A minibinder against a Volvox checkpoint protein

The starting design was a 74-residue minibinder that laid its second strand along a strand of the target, a checkpoint protein from Volvox, and rested its helix against the neighbouring helical surface. All structures and changes in binding described here came from computer prediction rather than laboratory measurement.

Target sequence: MKLKGKLTEHGARLLWKNFLPIIEKFGKTCQVLLGTDEVHFIQTSLNTDGVHVTARFAAETLFDVDTYRCQSKHFNLIAFQVEVGLLLRVLKGAAATNSEMVEVKLTTRQVPGPAGEPQSKPFLSFTAVASTRITFHHCRMLITCRRCLWY

Starting binder sequence: MKKKKYSLAAIVEITLRKKGIVITVELDVGSEFVEDDDGNEKEEEEAFEKRFSRALKRALRIVERIRRIFRRLR

Backbone model:
């Protein structure tokens, strides 16, 4: 299973400046469903009078198509849940580095379980490279996600 | 050099359920490359960003108006 790609500056701005602030008003989390050509953001309210959001982005509106890879055993679909506020802060922070693109990557890390045993947990890794007059900076930000290969 | 043109569809839908309403916001953002000898790519992106922002704000206004009406009817 492999998910990686570089968000363009414009694609990242569509998310952090326009889209995510709006859906944050409707809920704390959202589901992200990624395929080879499309990215979906889905928000379902548990309240009877809630708001449901379903947004489809062609992958090339968000990602540099030459770097975008989405591969899985489940029809090349990858799904997970993220906190909207955390995703917003990460993308906004990456934009502050003046980098051209943000690399997004699904990775696995070992973390302590409830009894201290090692457990593998999925994370989204965001990497932005900033350039200044003097130095280059690598900024890595991680979000906890829940991996759901299927609904 | 080719230039990217963006497309946007935004729909607010109301569904009546047994115990209330469900408001659904559907967004569809796409693009295609068109042939162009040049283009200020940043100007095209900024223009779409404004269009996207306006559509989202309008959708939010519609949602809030509907929710306010239905709260009064309860």
């Amino acid at each position: 299973m492999k998910l990686k790609g570089k968000l363009t500056e414009h694609g990242a701005r569509l998310l952090w400046k326009n889209f995510l602030p709006i859906i944050e008003k409707f809920g704390k989390t959202c589901q992200v469903l990624l395929g080879t050509d499309e990215v979906h953001f889905i928000q379902t309210s548990l309240n009877t009078d809630g708001v449901h959001v379903t947004a489809r982005f062609a992958a090339e509106t968000l990602f540099d198509v030459d770097t975008y890879r989405c591969q899985s055993k489940h029809f090349n679909l990858i799904a997970f849940q993220v906190e909207v506020g955390l995703l917003l802060r990460v993308l906004k922070g990456a934009a502050a580095t003046n980098s051209e693109m943000v690399e997004v990557k699904l990775t696995t890390r070992q973390v302590p379980g409830p009894a201290g045993e090692p457990q593998s947990k999925p994370f989204l890794s965001f990497t932005a490279v900033a350039s200044t007059r003097i130095t280059f900076h690598h900024c890595r930000m991680l979000i906890t996600c829940r991996r759901c290969l299927w609904y | 050099m080719k230039k990217k043109k963006y497309s946007l569809a935004a729909i607010v839908e109301i569904t009546l359920r047994k115990k209330g309403i469900v408001i659904t916001v559907e967004l569809d953002v796409g693009s295609e490359f068109v042939e162009d000898d040049d283009g200020n790519e940043k100007e095209e992106e900024e223009a779409f960003e404004k269009r996207f922002s306006r559509a989202l704000k309008r959708a939010l206004r519609i949602v809030e108006r509907i929710r306010r009406i239905f709260r009064r009817l309860r």

The binder's Ile23, Val25, Leu27 and Val29 formed backbone hydrogen bonds along the target from Gly50 to Ala58. On the binder's helix, Glu45 and Glu49 met the target's His10 and Arg13, while Phe48, Phe52, Leu56, Leu60 and Val63 covered a largely nonpolar surface that included Leu14, Phe19 and Phe26. Each candidate was made from, and compared with, the best design so far, called the template. Substituted residues always belong to the binder, and the residues they touch to the target.

The first candidate changed Arg67 to Ile, where the helix only grazed the target's Phe26, Asp49 and Val51. Predicted stability was essentially unchanged, and the template stayed. Isoleucine kept just a faint contact with Val51, suggesting that neither side chain contributed much in this setting.

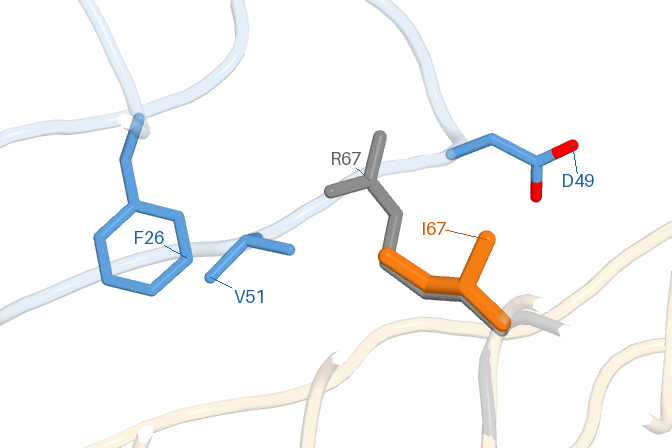
Arg67 to Ile beside the target's Phe26, Asp49 and Val51, with the old side chain gray, the new one orange and target residues blue. Only one of the repeated predictions is pictured each time, with dashes for its possible hydrogen bonds; the discussion ignores those that don't recur across predictions.

Next came Ser31 to Asn together with Glu45 to Lys. The serine lay at the fringe of Ala58, Glu60 and Thr61, and the glutamate leaned against His10 and hydrogen-bonded to it through its backbone. The pair was predicted to destabilize the complex greatly and was dropped. The binder could not be placed reliably. A positive charge near the target's Arg13 was a plausible cause, though the two effects could not be separated.

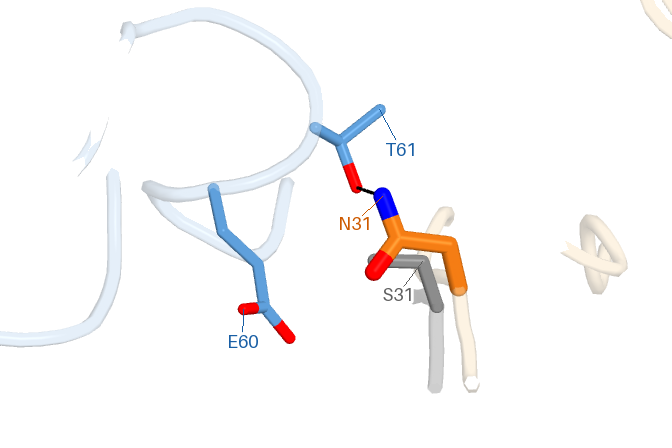
Ser31 to Asn, with the target's Glu60 and Thr61.

Another candidate combined Val22 to Ile, on the strand against the target's His52, with Val63 to Ala, on the helix against Phe26 and Val51. These substitutions were predicted to stabilize the complex, and the candidate became the template. Ile22 still lay on His52, while Ala63 kept Val51 and gave up Phe26. Elsewhere, the binder's Thr24 gained contact with His52, Glu49 with Leu14 and Ser53 with Asn18, although other contacts lapsed, including Leu27 with Phe19. A smaller residue at 63 may have let the helix settle differently, or the larger one at 22 may have improved the strand's fit; neither was tested alone.

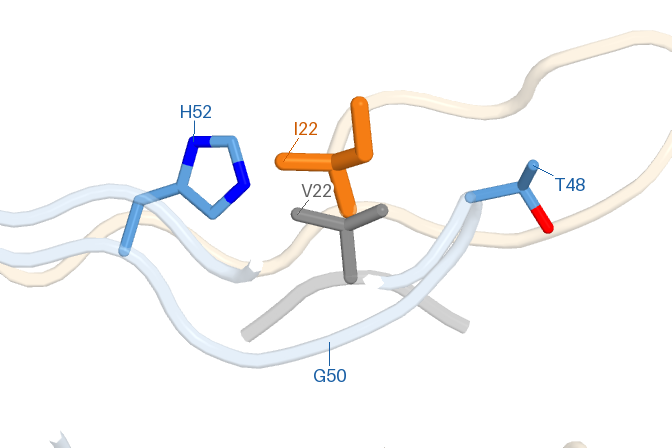
Val22 to Ile, with the target's Thr48, Gly50 and His52.

Ile21 to His and Leu27 to Tyr both altered the pairing strand. Ile21 had a backbone hydrogen bond to the target's Gly50, and Leu27 bonded likewise to Thr54 and Arg56 while its side chain rested on Ala55. A large destabilization was predicted, so the template stood. No dependable binding arrangement emerged. Rings with polar groups may have fitted poorly where aliphatic side chains had been, at either position.

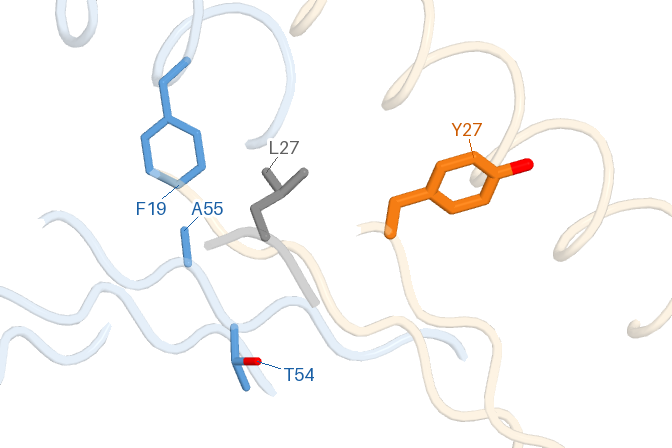
Leu27 to Tyr, laid onto the earlier design's pose, with the target's Phe19, Thr54 and Ala55.

Glu45 to Phe was then tried alone. In this template the glutamate touched the target's His10 and formed a salt bridge with Arg13. The substitution was predicted to destabilize the complex severely and was not kept. Phenylalanine still reached His10, but the binder sat in a different pose. An uncharged ring cannot form that salt bridge, which had probably helped hold this end of the helix in place.

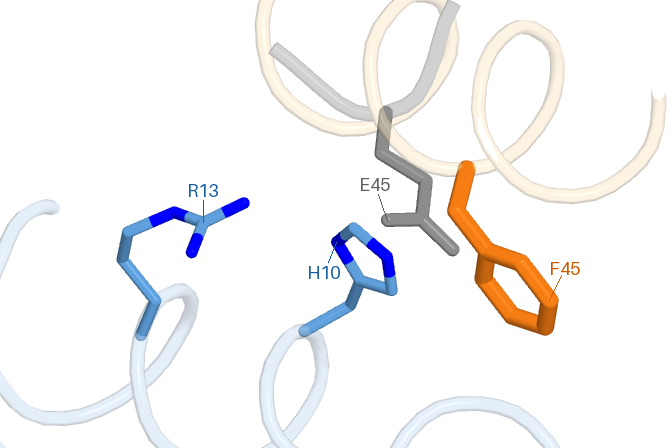
Glu45 to Phe, with the target's His10 and Arg13.

The following candidate paired Thr24 to Lys with Ala63 to Phe, replacing residues that contacted the target's His52 and Val51, respectively. The predicted complex was much less stable, and both were discarded. Lys24 hardly reached His52. Phe63 touched Phe26 as well as Val51, but the binder's Glu49, Ser53 and Lys57 lost their contacts with the target's Leu14, Asn18 and Ile22. The bulky ring may have propped the helix away from the surface, although the lysine could also have been responsible.

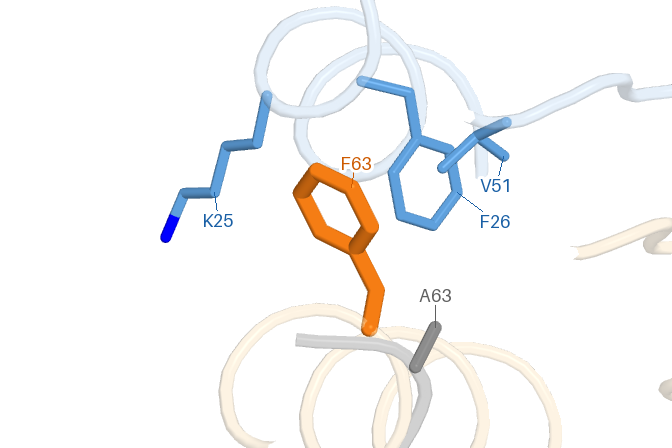
Ala63 to Phe, with the old binder laid onto the new pose and the target's Lys25, Phe26 and Val51 drawn.

Leu60 to His changed a helix residue that lay against the target's Phe26. The prediction was a marked destabilization, leaving the template in place. Histidine touched both Ile22 and Phe26 of the target, but in an altered pose. Its polar ring nitrogens need hydrogen-bonding partners that these greasy side chains cannot supply, which likely made leucine the better match.

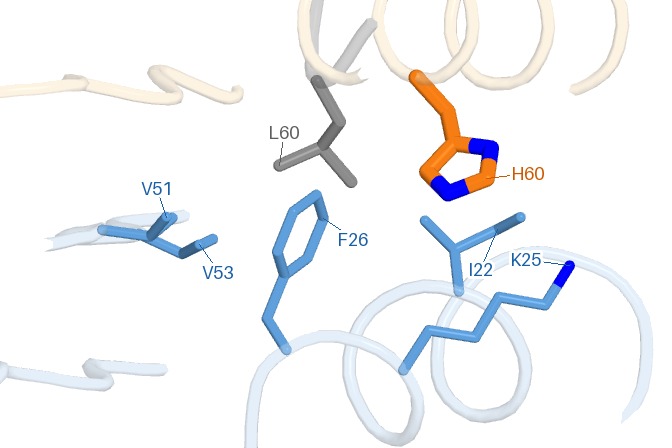
Leu60 to His, with the target's Ile22, Lys25, Phe26, Val51 and Val53.

Leu27 to Trp enlarged the side chain over the target's Ala55, where the binder's backbone paired with Thr54 and Arg56. This was predicted to destabilize the complex sharply and was set aside. Tryptophan preserved the backbone bonds and reached Phe19 and Val53 in addition to Ala55, while the binder's Val29 lost Thr61 and Glu49 lost Leu14. The contacts alone did not explain so large a penalty, but the ring may have crowded a space suited to leucine. Touching more of the target did not guarantee a better fit.

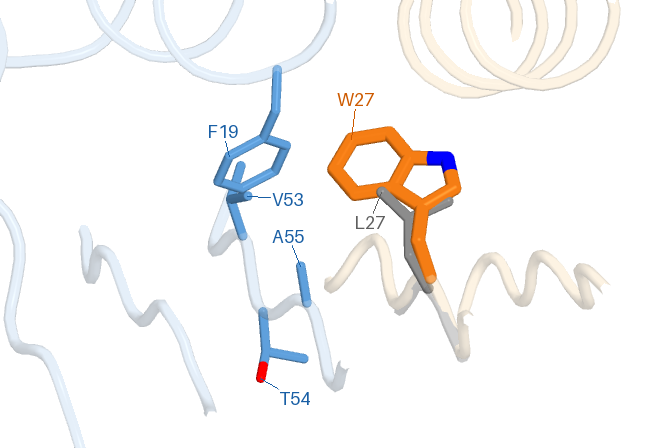
Leu27 to Trp, with the target's Phe19, Val53, Thr54 and Ala55.

Ile23 to Tyr came with Leu27 to Gln. Ile23 had backbone hydrogen bonds to the target's Gly50 and His52, and Leu27 held Thr54, Ala55 and Arg56. Predicted stability fell steeply, and the candidate went no further. Neither new residue kept a consistent contact, and the binder shifted so that Ser7 and Ala9, near its start, bonded to the target around Ala58 and Thr61. Added bulk at 23, polarity at 27 or both may have undone the original strand pairing.

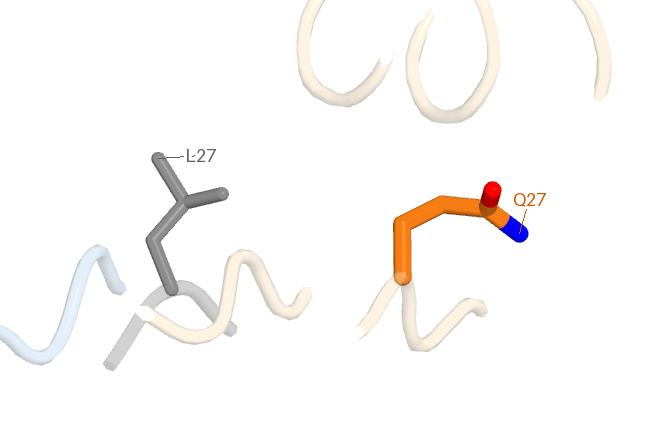
Leu27 to Gln, with the old binder laid onto the new pose and no target residue near enough to draw.

Lys3 to Val altered a residue of the first strand that had no lasting contact with the target. It was predicted to stabilize the complex and was carried into a new template. Valine did not engage the target either, and the binder lost the contact of Glu49 with Leu14 and the salt bridge of Arg74 with Asp49, so the interface offered no explanation. Valine favors strands, and replacing one of a run of lysines might have steadied the binder's own fold.

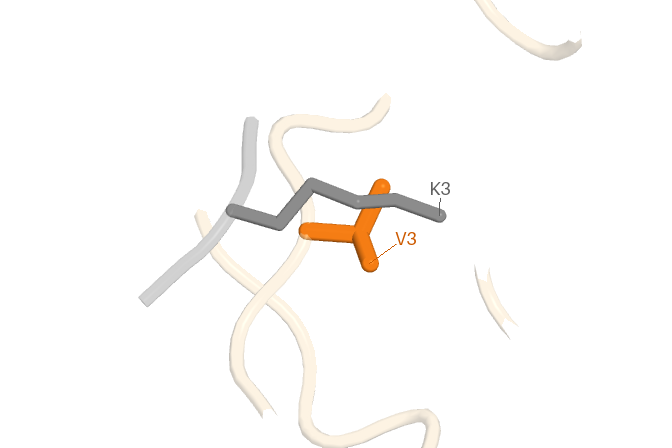
Lys3 to Val, with no target residue near enough to draw.

Glu45 to Phe was tried again on this template, where the glutamate had a backbone hydrogen bond and side-chain contact with the target's His10 and a salt bridge to Arg13. Once more a large destabilization was predicted, and the template was retained. The ring lay against His10, Arg13 and Leu14 in a changed pose. Extra nonpolar contact apparently could not replace the polar interactions.

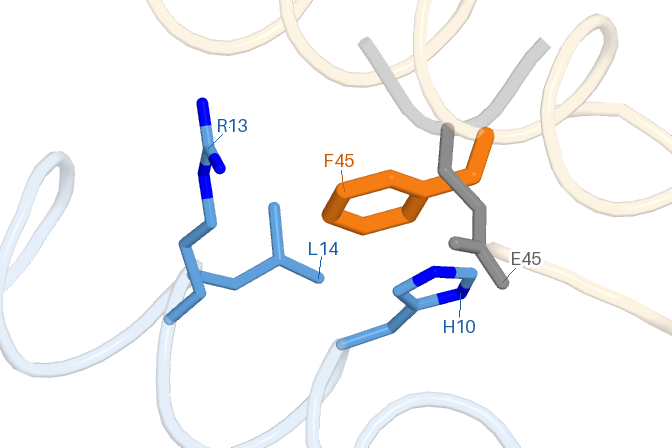
Glu45 to Phe, with the target's His10, Arg13 and Leu14.

Thr24 to Asp and Glu45 to Lys then changed the residue on the target's His52 and the one holding His10 and Arg13. Together they were predicted to destabilize the complex, and neither was adopted. Asp24 only brushed His52, and Lys45 kept contact with His10 but lost the hydrogen bond and salt bridge. This fitted a preference for negative charge near Arg13, though aspartate, which favors strands less than threonine does, may have shared the cost.

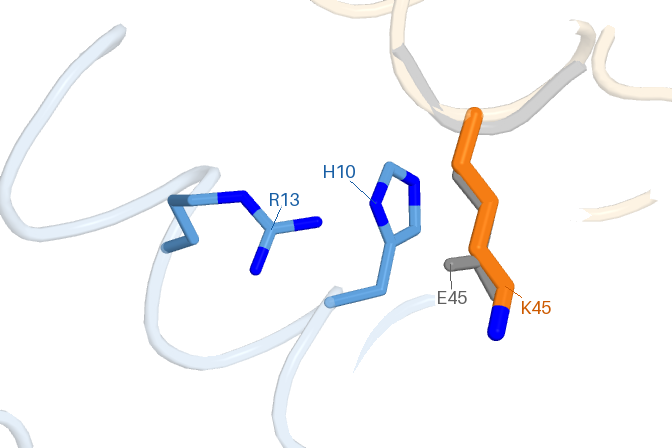
Glu45 to Lys, with the target's His10 and Arg13.

Asp28 to Glu lengthened the side chain that formed a salt bridge with the target's Arg56. The predicted stability stayed about level, so the template kept its aspartate. Glutamate made the same bridge, probably because the long, flexible arginine could meet either acid.

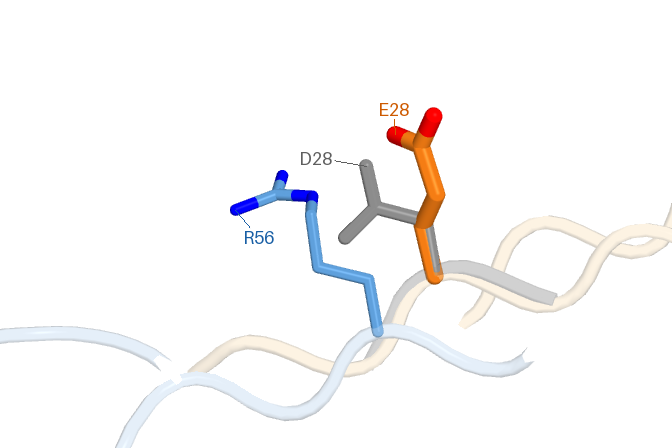
Asp28 to Glu, with the target's Arg56.

Two charges were reversed in Lys19 to Asp and Lys42 to Glu. Lys19 sat in a loop without a persistent target contact, and Lys42 lightly touched the target's Glu9. The combination was predicted to destabilize the complex and was left behind. Asp19 skimmed Thr48 and Glu42 made no regular contact, while the binder's Glu26 lost Thr54 and Ser31 lost its hydrogen bond to Glu60. Repulsion from the target's nearby Asp49 or Glu9 could have contributed.

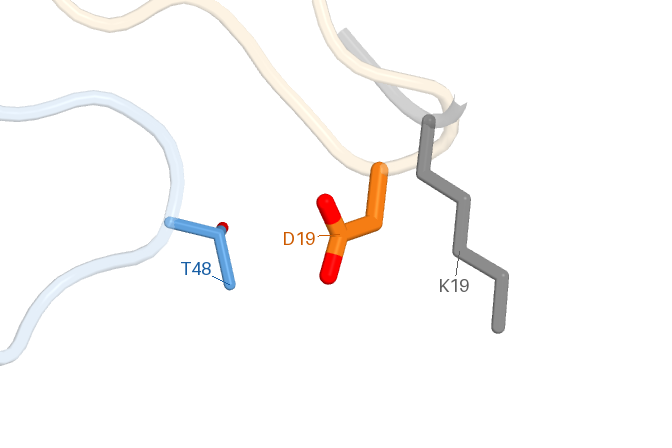
Lys19 to Asp, with the target's Thr48.

Ile23 to Val shortened a strand residue whose backbone bonded to the target's His52. It was predicted neither to stabilize nor to destabilize the complex appreciably, and the template was unchanged. Valine kept that bond and added one to Gly50, while the binder's Glu26 lost Thr54. Both side chains are branched and suit strands, which likely let them support the pairing similarly.

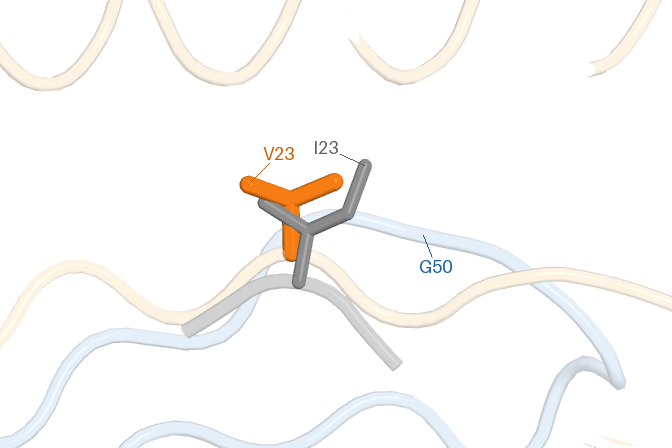
Ile23 to Val, with the target's Gly50.

Ile21 to Val accompanied Leu27 to Ile. Ile21 now made only glancing contact with the target's Thr48, while Leu27 still paired with Thr54 and Arg56 and covered Ala55. The prediction showed a strong destabilization, and the pair was rejected. The binder had no trustworthy placement. Isoleucine branches nearer the backbone than leucine, so position 27 may have required a particular shape as well as nonpolar character, but the change at 21 could not be ruled out.

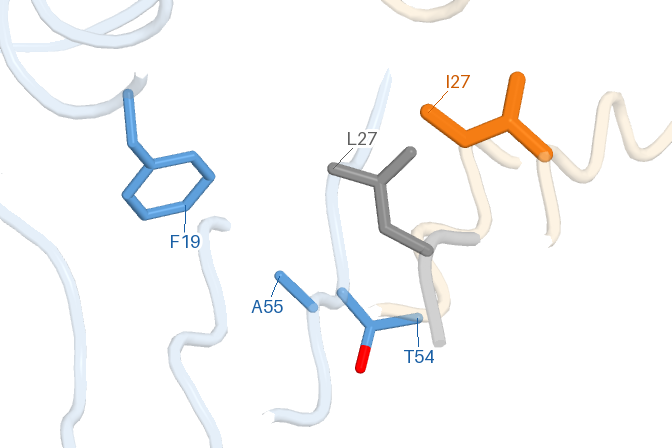
Leu27 to Ile, laid onto the earlier design's pose, with the target's Phe19, Thr54 and Ala55.

Ser31 to Asn was combined with Phe52 to Met. The serine hydrogen-bonded to the target's Glu60, and the phenylalanine nestled among Leu14, Asn18, Phe19 and Phe57. This candidate was predicted to destabilize the complex and was not taken forward. Asn31 hydrogen-bonded to Thr61 and the backbone of Glu60, and Met52 kept the same neighbours, but the binder's Tyr6 and Val29 lost Thr61 and its Ile22 lost His52. Flexible methionine may have filled the aromatic patch less well, or asparagine may have displaced its neighbours from Thr61.

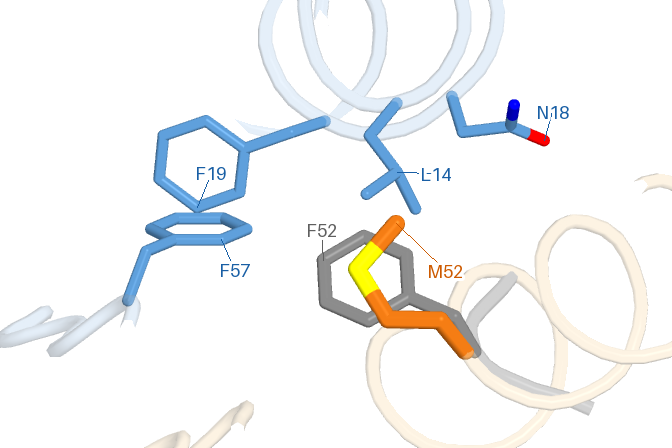
Phe52 to Met, with the target's Leu14, Asn18, Phe19 and Phe57.

The best design overall carried Lys3 to Val, Val22 to Ile and Val63 to Ala. Its complex was predicted to be far more stable than the starting one, with a confidently modelled interface.

Final binder sequence: MKVKKYSLAAIVEITLRKKGIIITVELDVGSEFVEDDDGNEKEEEEAFEKRFSRALKRALRIAERIRRIFRRLR

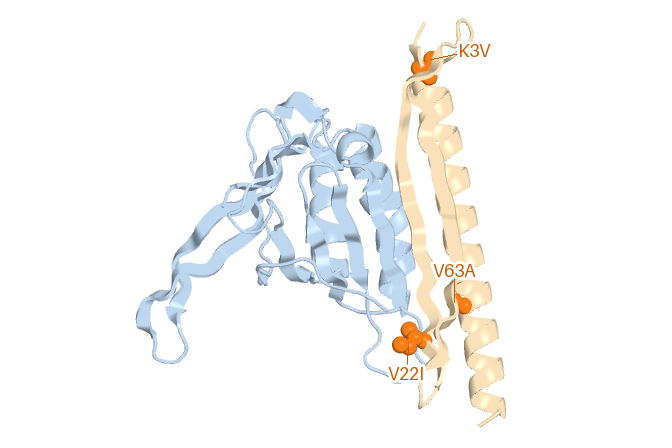
The whole final complex, with the target pale blue, the binder pale orange and side chains that differ from the start as orange spheres.

For this target, the predictions favored a binder strand paired through positions 23, 25, 27 and 29 with the target's backbone from His52 to Ala58. They favored leucine at 27, and accepted isoleucine or valine at 23 and either acid at 28 opposite Arg56. On the helix, they favored glutamate at 45 beside His10 and Arg13, and leucine at 60 against Phe26. Phenylalanine at 52, and isoleucine at 22 with alanine at 63, were also preferred, on evidence from paired substitutions only. Valine at 3 helped without touching the target. The predictions argued against losing the acid at 45, placing a polar ring at 60 or enlarging 27, and less certainly against bulk at 63, charge at 24, or acids at 19 and 42.